A binder for this carrier domain-containing protein faces an awkward piece of chemistry. The site is a stretch of helix and loop where acidic side chains, which are costly to pull out of water, lie among nonpolar ones that would gain from being covered. The binder here is a nanobody, numbered sequentially along its chain rather than by an antibody scheme. All structures and changes in binding come from computation, and none is measured.

Target sequence: MGISIAEMLGYDLSDEQPEESSSESVSENSDADEVEAAVVSALLDESMVEAQDFRSDMSLVDDFDLDEIGLYAVIAAVEQDLKISLKDGDVAQLQTLEDLVALARETRS

Starting nanobody: QLQLVESGGGLVQAGGSMRLSCAASRNIAPYLFGWHRQAPGKQRELVAKIDLKRADYADSVKGRFTISRDNTKNTVYLQMNSLKVEDTAVYYCAASGVLYGDEYWGQGTQVTVSS

Computed backbone of the complex, before any changes:
Amino acid sequence: MGISIAEMLGYDLSDEQPEESSSESVSENSDADEVEAAVVSALLDESMVEAQDFRSDMSLVDDFDLDEIGLYAVIAAVEQDLKISLKDGDVAQLQTLEDLVALARETRS
Amino acid sequence: QLQLVESGGGLVQAGGSMRLSCAASRNIAPYLFGWHRQAPGKQRELVAKIDLKRADYADSVKGRFTISRDNTKNTVYLQMNSLKVEDTAVYYCAASGVLYGDEYWGQGTQVTVSS
């Protein structure tokens, strides 16, 4: 018993992402994946939110329930993982998960 | 686009063990993973899932199957022990992006458990 030849030969048989407001293609840039991984990992370590409940527009303070200490712990973890330094002024303006991802991407560039 | 390739399937006797691998084309750290299976004439069902740290299993495989991930090798595994004839199915690796919910599926690998 084996899978069909078409399934064996199809290199991209994963479900196509449905038409949504989010991008239908994940960034092909491996640097972007690394930034997302660092941010998500840091938030998993510092909050009680489960990975399956994460959304890019979630508020760092309100949705992840981070106080000042928790936020700086997240920032420090991201800085260590990515070997970058985030400016205090930029950190002060962060509101959402995607803001932190975007800031980290810009800083690595 | 994240591409997933399963391997490790084949024929095994009941009571035996088998390990499936799911190799990803890029960094897997920001993805949740699941193994699904589809037996002939049946609907595809979730067998095991793993986020960055925690795993969860269908009742029918608890204690027998173990999902794991190795981020350094960009690979997710399904260790299947004490296999039963009813475990016969095509097994699919699936990934879901944590930030945007984008989903990806592999081609599947056949697992056949003979009595």

The starting nanobody serves as the reference until a design improves on it. The first swap, L99G in CDR3, is predicted to weaken binding. Glycine removes a nonpolar side chain and loosens the backbone, but neither version can be placed reliably on the target, so no contact explains the loss.

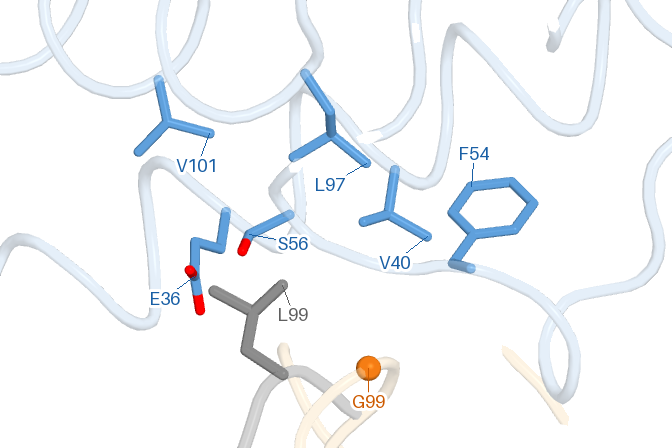
L99G near target Glu36, Val40, Ser56 and Leu97, with the old side chain in gray, the new in orange and the target's residues in blue. Each close-up shows one of several predicted models, with close polar atoms joined by dashes; a bond that most other predictions lack is treated as absent in the text.

With A29E in CDR1, the nanobody is expected to be a weaker binder. Extra negative charge might be unwelcome near an acidic target, though without a dependable model of the complex this is a guess.

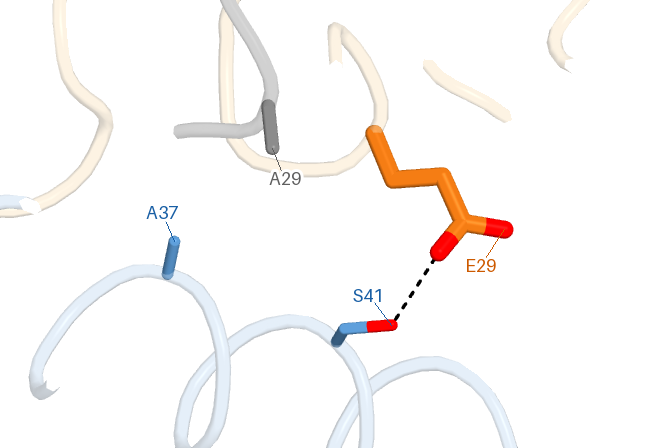
A29E with target Ala37 and Ser41.

D51E lengthens an acidic side chain in CDR2, and predicted affinity decreases. The binding geometry remains uncertain, leaving the cause unknown. The starting sequence stays the reference.

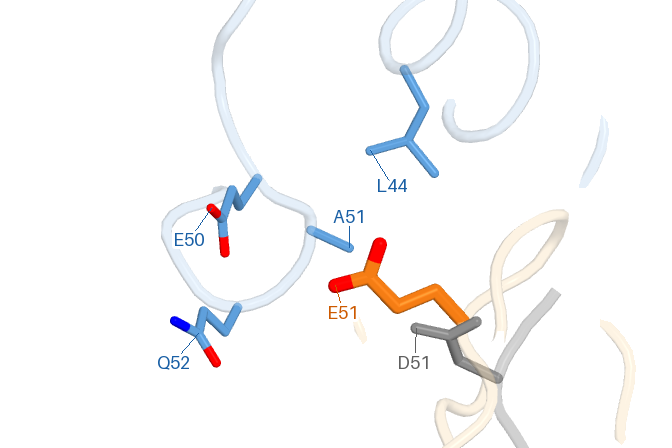
D51E with target Leu44, Glu50, Ala51 and Gln52.

A design pairing P30K in CDR1 with S96R in CDR3 is predicted to bind far better, and a well-defined complex appears. Binder Lys30 lies against target Asp33 and Glu36 and forms salt bridges with them, while binder Arg96 hydrogen bonds to the backbone of target Gln52. Proline could not offer that charge pairing, and arginine reaches much farther than serine. Either swap may contribute, and both enter the new reference.

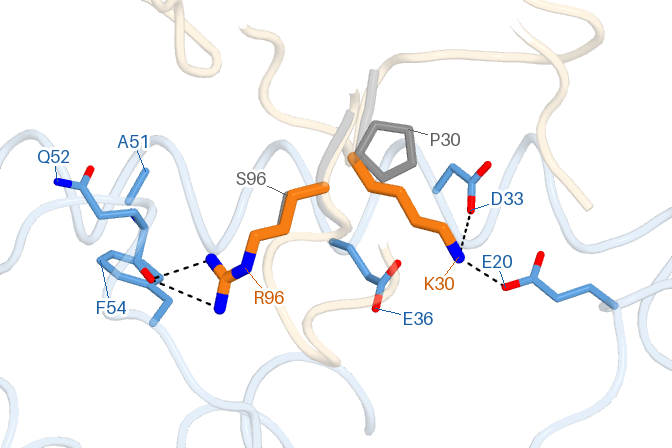
P30K and S96R with target Asp33, Glu36 and Gln52, the old binder overlaid on the new pose.

K53F and R54S, together in CDR2, are predicted to weaken binding greatly. In the reference, Lys53 touches target Ser41 and forms a salt bridge with target Asp45, and binder Arg54 rests against target Leu44. The variant no longer settles into a reliable position. Stripping positive charge from a loop facing an acidic helix is a plausible cause, although the swaps cannot be judged separately.

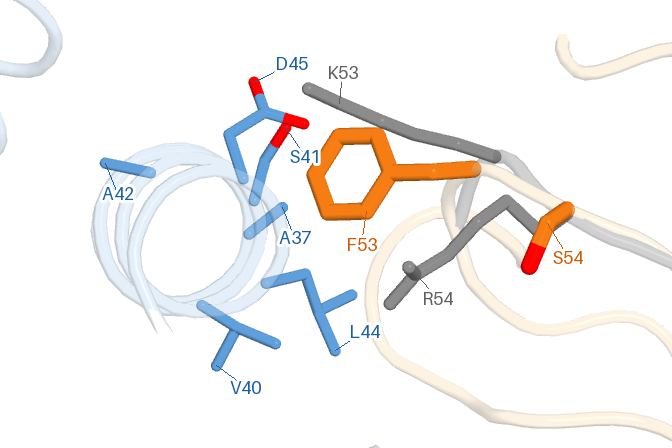
K53F and R54S, overlaid on the earlier pose, with target Ser41, Leu44 and Asp45.

The CDR3 swap L99I increases predicted affinity. Isoleucine keeps leucine's contacts with target Glu36, Ser56 and Leu97, including the backbone-to-backbone hydrogen bond to Ser56, and also reaches Val40. The nanobody shifts, bringing its Asn27 against target Asp33 and its Val98 against target Ala51. Branching closer to the backbone seems to fit this surface better. Ile99 is carried forward.

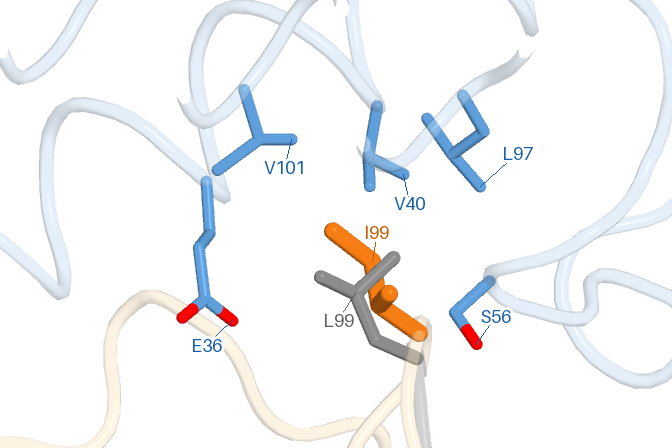
L99I among target Glu36, Val40, Ser56, Leu97 and Val101.

G97D, also in CDR3, is predicted to strengthen binding. Glycine has no lasting contact with the target, whereas aspartate sits near the like charge of target Glu36. The binder moves, and its Asn27 leaves target Asp33. These contacts do not account for the gain. Replacing a flexible glycine may help shape the loop, but that is conjecture. Asp97 joins the reference.

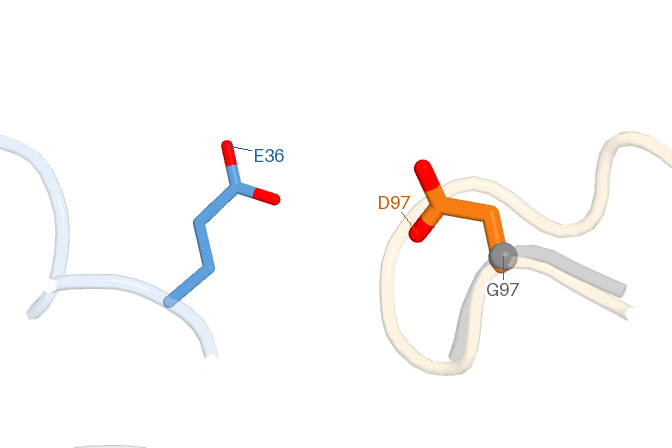
G97D beside target Glu36.

The design with V98L in CDR3 is expected to be a much weaker binder. Valine nestles against target Val40, Ala51 and Phe54, while leucine retains only Ala51. Both side chains are nonpolar, so the likely problem is shape: leucine branches farther from the backbone and apparently cannot seat itself in the same patch.

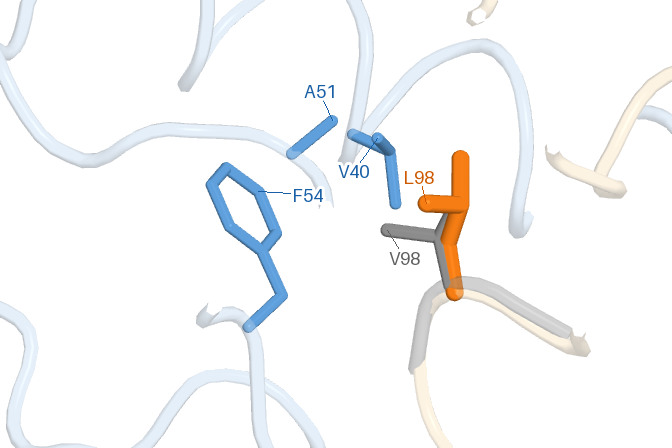
V98L with target Val40, Ala51 and Phe54.

Combining V98Y and I99H in CDR3 sharply decreases predicted affinity. The reference uses Val98 and Ile99 to cover target Val40, Ala51, Phe54 and Leu97, and the variant has no trustworthy bound arrangement. Rigid rings bearing polar groups probably fit poorly where compact aliphatic groups sit, though either swap could be responsible.

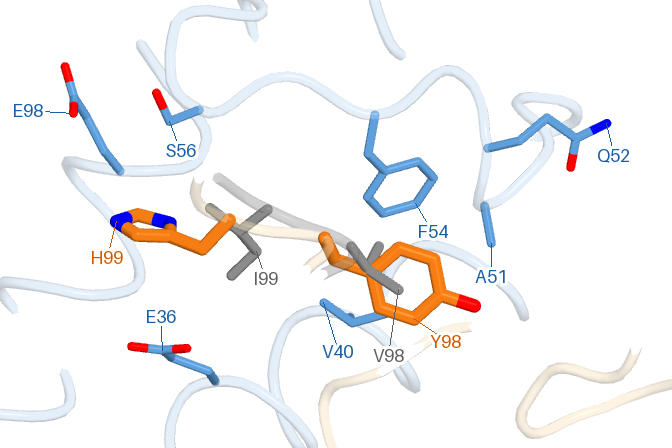
V98Y and I99H, overlaid on the earlier pose, with target Glu36, Val40, Ala51, Phe54 and Ser56.

With K30N in CDR1 and Y100H in CDR3, the nanobody is predicted to bind far worse. Binder Asn30 still touches target Asp33 and hydrogen bonds to Glu36, but lysine's salt bridges are gone. His100 gives up tyrosine's contact with target Ser56 and only grazes Glu36, and binder Val98 loses target Ala51. A neutral amide is probably a poor substitute for a cation here, but the histidine may share the blame.

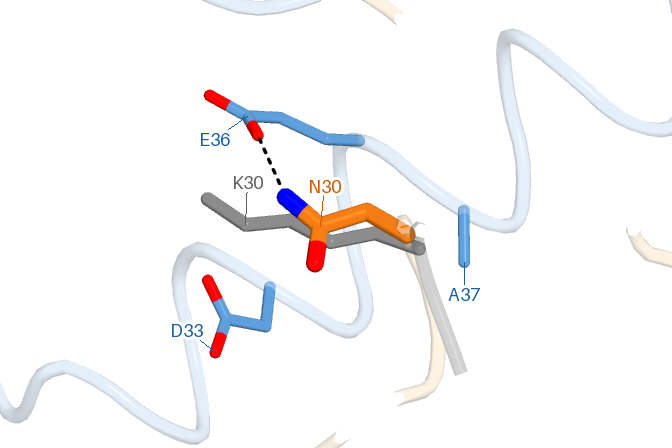
K30N with target Asp33, Glu36 and Ala37.

Y100M on its own is predicted to weaken binding. The CDR3 tyrosine leans on target Ser56, whereas methionine finds no stable partner and the binder shifts. A broad ring may offer support that a flexible chain cannot. Tyr100 stays.

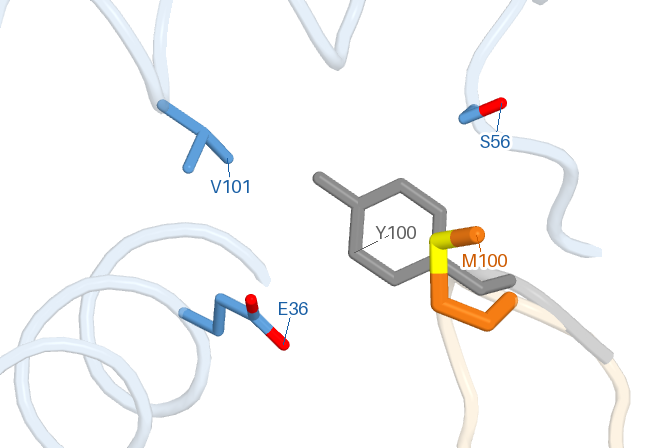
Y100M with target Glu36, Ser56 and Val101.

L52F in CDR2, made together with the reversal I99L in CDR3, brings a large decrease in predicted affinity. Binder Leu52 covers target Ala37 and Val40, while phenylalanine sits farther along the helix, on Val40, Ser41 and Leu44. Leu99 keeps its backbone hydrogen bond but loses target Val40. As the nanobody moves, its Leu32 leaves target Gln52 and its Val98 leaves target Ala51. The earlier L99I result suggests that the reversal costs something, while the share due to phenylalanine is unresolved.

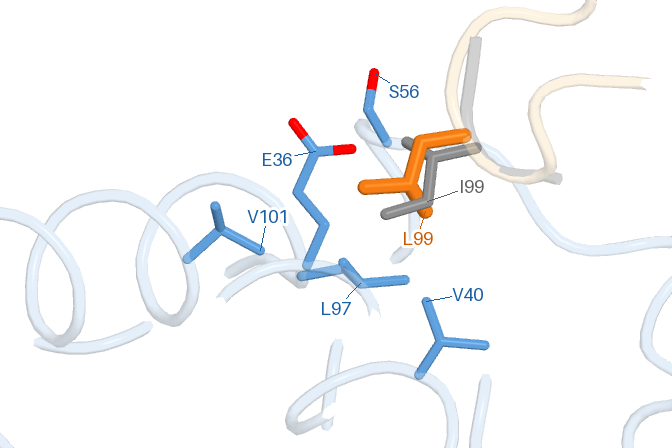
I99L with target Glu36, Val40, Ser56 and Leu97, the old binder overlaid on the new pose.

A design carrying A29E in CDR1 and V98I in CDR3 is expected to be a stronger binder. Glu29 rests against target Ala37, which alanine only brushes. Ile98 keeps valine's contacts with target Val40, Ala51 and Phe54, plausibly because it adds bulk while preserving the early branch that leucine lacks. Elsewhere, binder Lys53 gains target Leu44, and binder Asp56 approaches the like charge of target Glu50. A29E alone was unfavorable, but in a very different background, so neither swap can claim the gain. Both pass into the reference.

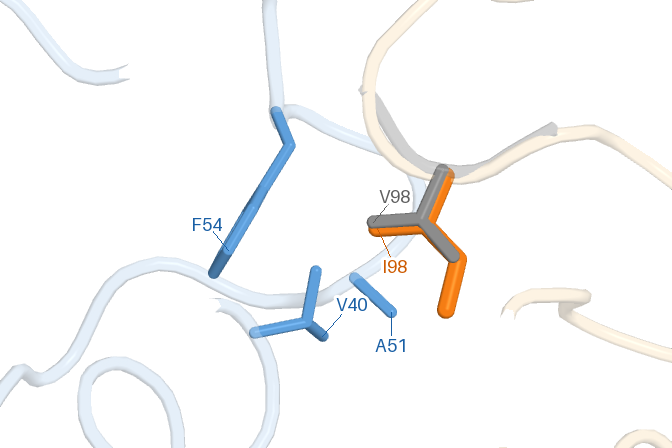
V98I with target Val40, Ala51 and Phe54.

R96L in CDR3 leaves predicted affinity essentially unchanged. Arginine's hydrogen bond to the backbone of target Gln52 gives way to a glancing contact. The binder repositions, so that its Arg26 meets target Asn29 and its Asp56 moves away from target Glu50. Either the hydrogen bond is worth little or these changes offset its loss. The reference keeps Arg96.

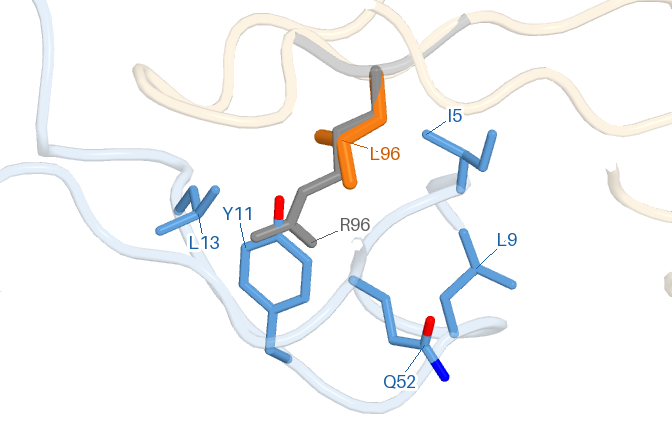
R96L with target Leu9, Tyr11, Leu13 and Gln52, the old binder overlaid on the new pose.

The CDR1 swap L32R is predicted to weaken binding severely. Arginine touches target Ala51 and Gln52 just as leucine does. The nanobody shifts, its Arg26 and Asn27 reach target Asn29 and Asp33, and its Asp56 withdraws from target Glu50. Nothing in these contacts explains so large a loss, though partly burying a charge in leucine's place could be costly.

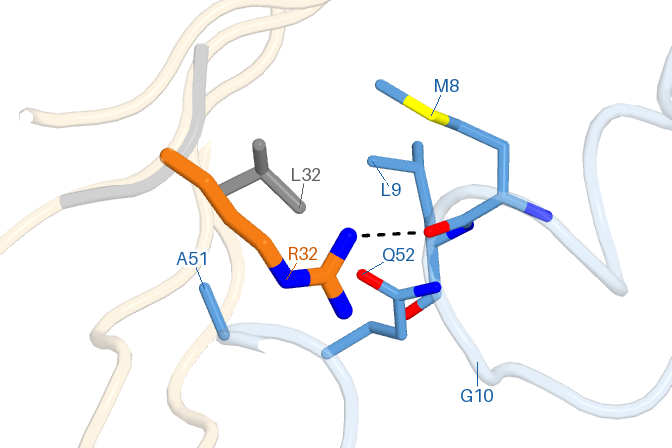
L32R with target Met8, Leu9, Ala51 and Gln52, the old binder overlaid on the new pose.

With D51L in CDR2 and R96L in CDR3, the design is predicted to bind much worse. In the reference, Asp51 sits against target Ala51 and Arg96 bonds to target Gln52, but the variant cannot be positioned with confidence. Since R96L alone is tolerated, suspicion falls on D51L or on the combination.

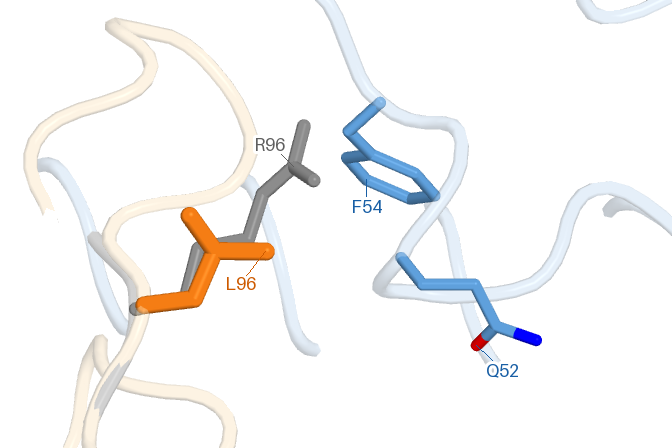
R96L, overlaid on the earlier pose, with target Gln52 and Phe54.

D51L by itself greatly decreases predicted affinity. Leucine contacts target Leu44 instead of Ala51, and the binder moves. Its Arg54 gains target Leu44 and a salt bridge to Asp45, but its Lys53 loses the hydrogen bond to target Ser41 and its packing against Ser41 and Leu44. Glutamate was also unfavorable at this position, so the short aspartate may help hold CDR2 in register. The swap is dropped.

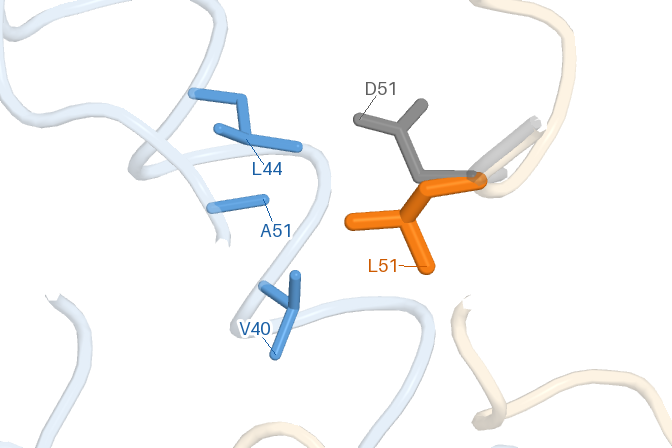
D51L with target Val40, Leu44 and Ala51, the old binder overlaid on the new pose.

The best design overall carries A29E, P30K, S96R, G97D, V98I and L99I. It is predicted to bind far better than the starting nanobody, with a confidently modelled interface.

Final nanobody: QLQLVESGGGLVQAGGSMRLSCAASRNIEKYLFGWHRQAPGKQRELVAKIDLKRADYADSVKGRFTISRDNTKNTVYLQMNSLKVEDTAVYYCAARDIIYGDEYWGQGTQVTVSS

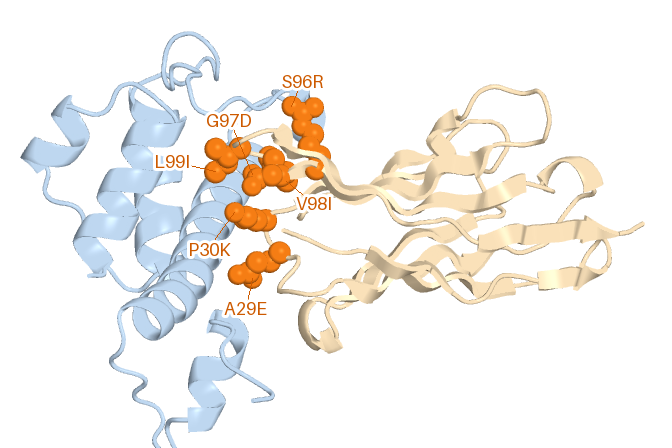
The whole final complex, with the target in pale blue, the binder in pale orange and side chains that differ from the start as orange spheres.

For this target, the predictions favor a closely fitted nonpolar center with positive charges around it. At the center, binder positions 98 and 99 do best with aliphatic side chains branched next to the backbone. Isoleucines there cover target Val40, Ala51, Phe54 and Leu97, and the backbone at 99 hydrogen bonds to target Ser56. Around them, binder Lys30 pairs with target Asp33 and Glu36, Lys53 with target Asp45, and the untested Lys49 with target Glu50. Binder Leu32, Asp51 and Tyr100 are each worth keeping, while the evidence for Leu52, Lys30 and Lys53 comes only from paired swaps. Binder position 96 accepts arginine or leucine, and position 97 prefers aspartate to glycine, so an acidic target does not rule out acidic binder residues.

The predictions argue against leucine at 98 or 99, aromatic rings at both together, arginine at 32, glutamate or leucine at 51, methionine at 100, and designs that give up the lysine salt bridges.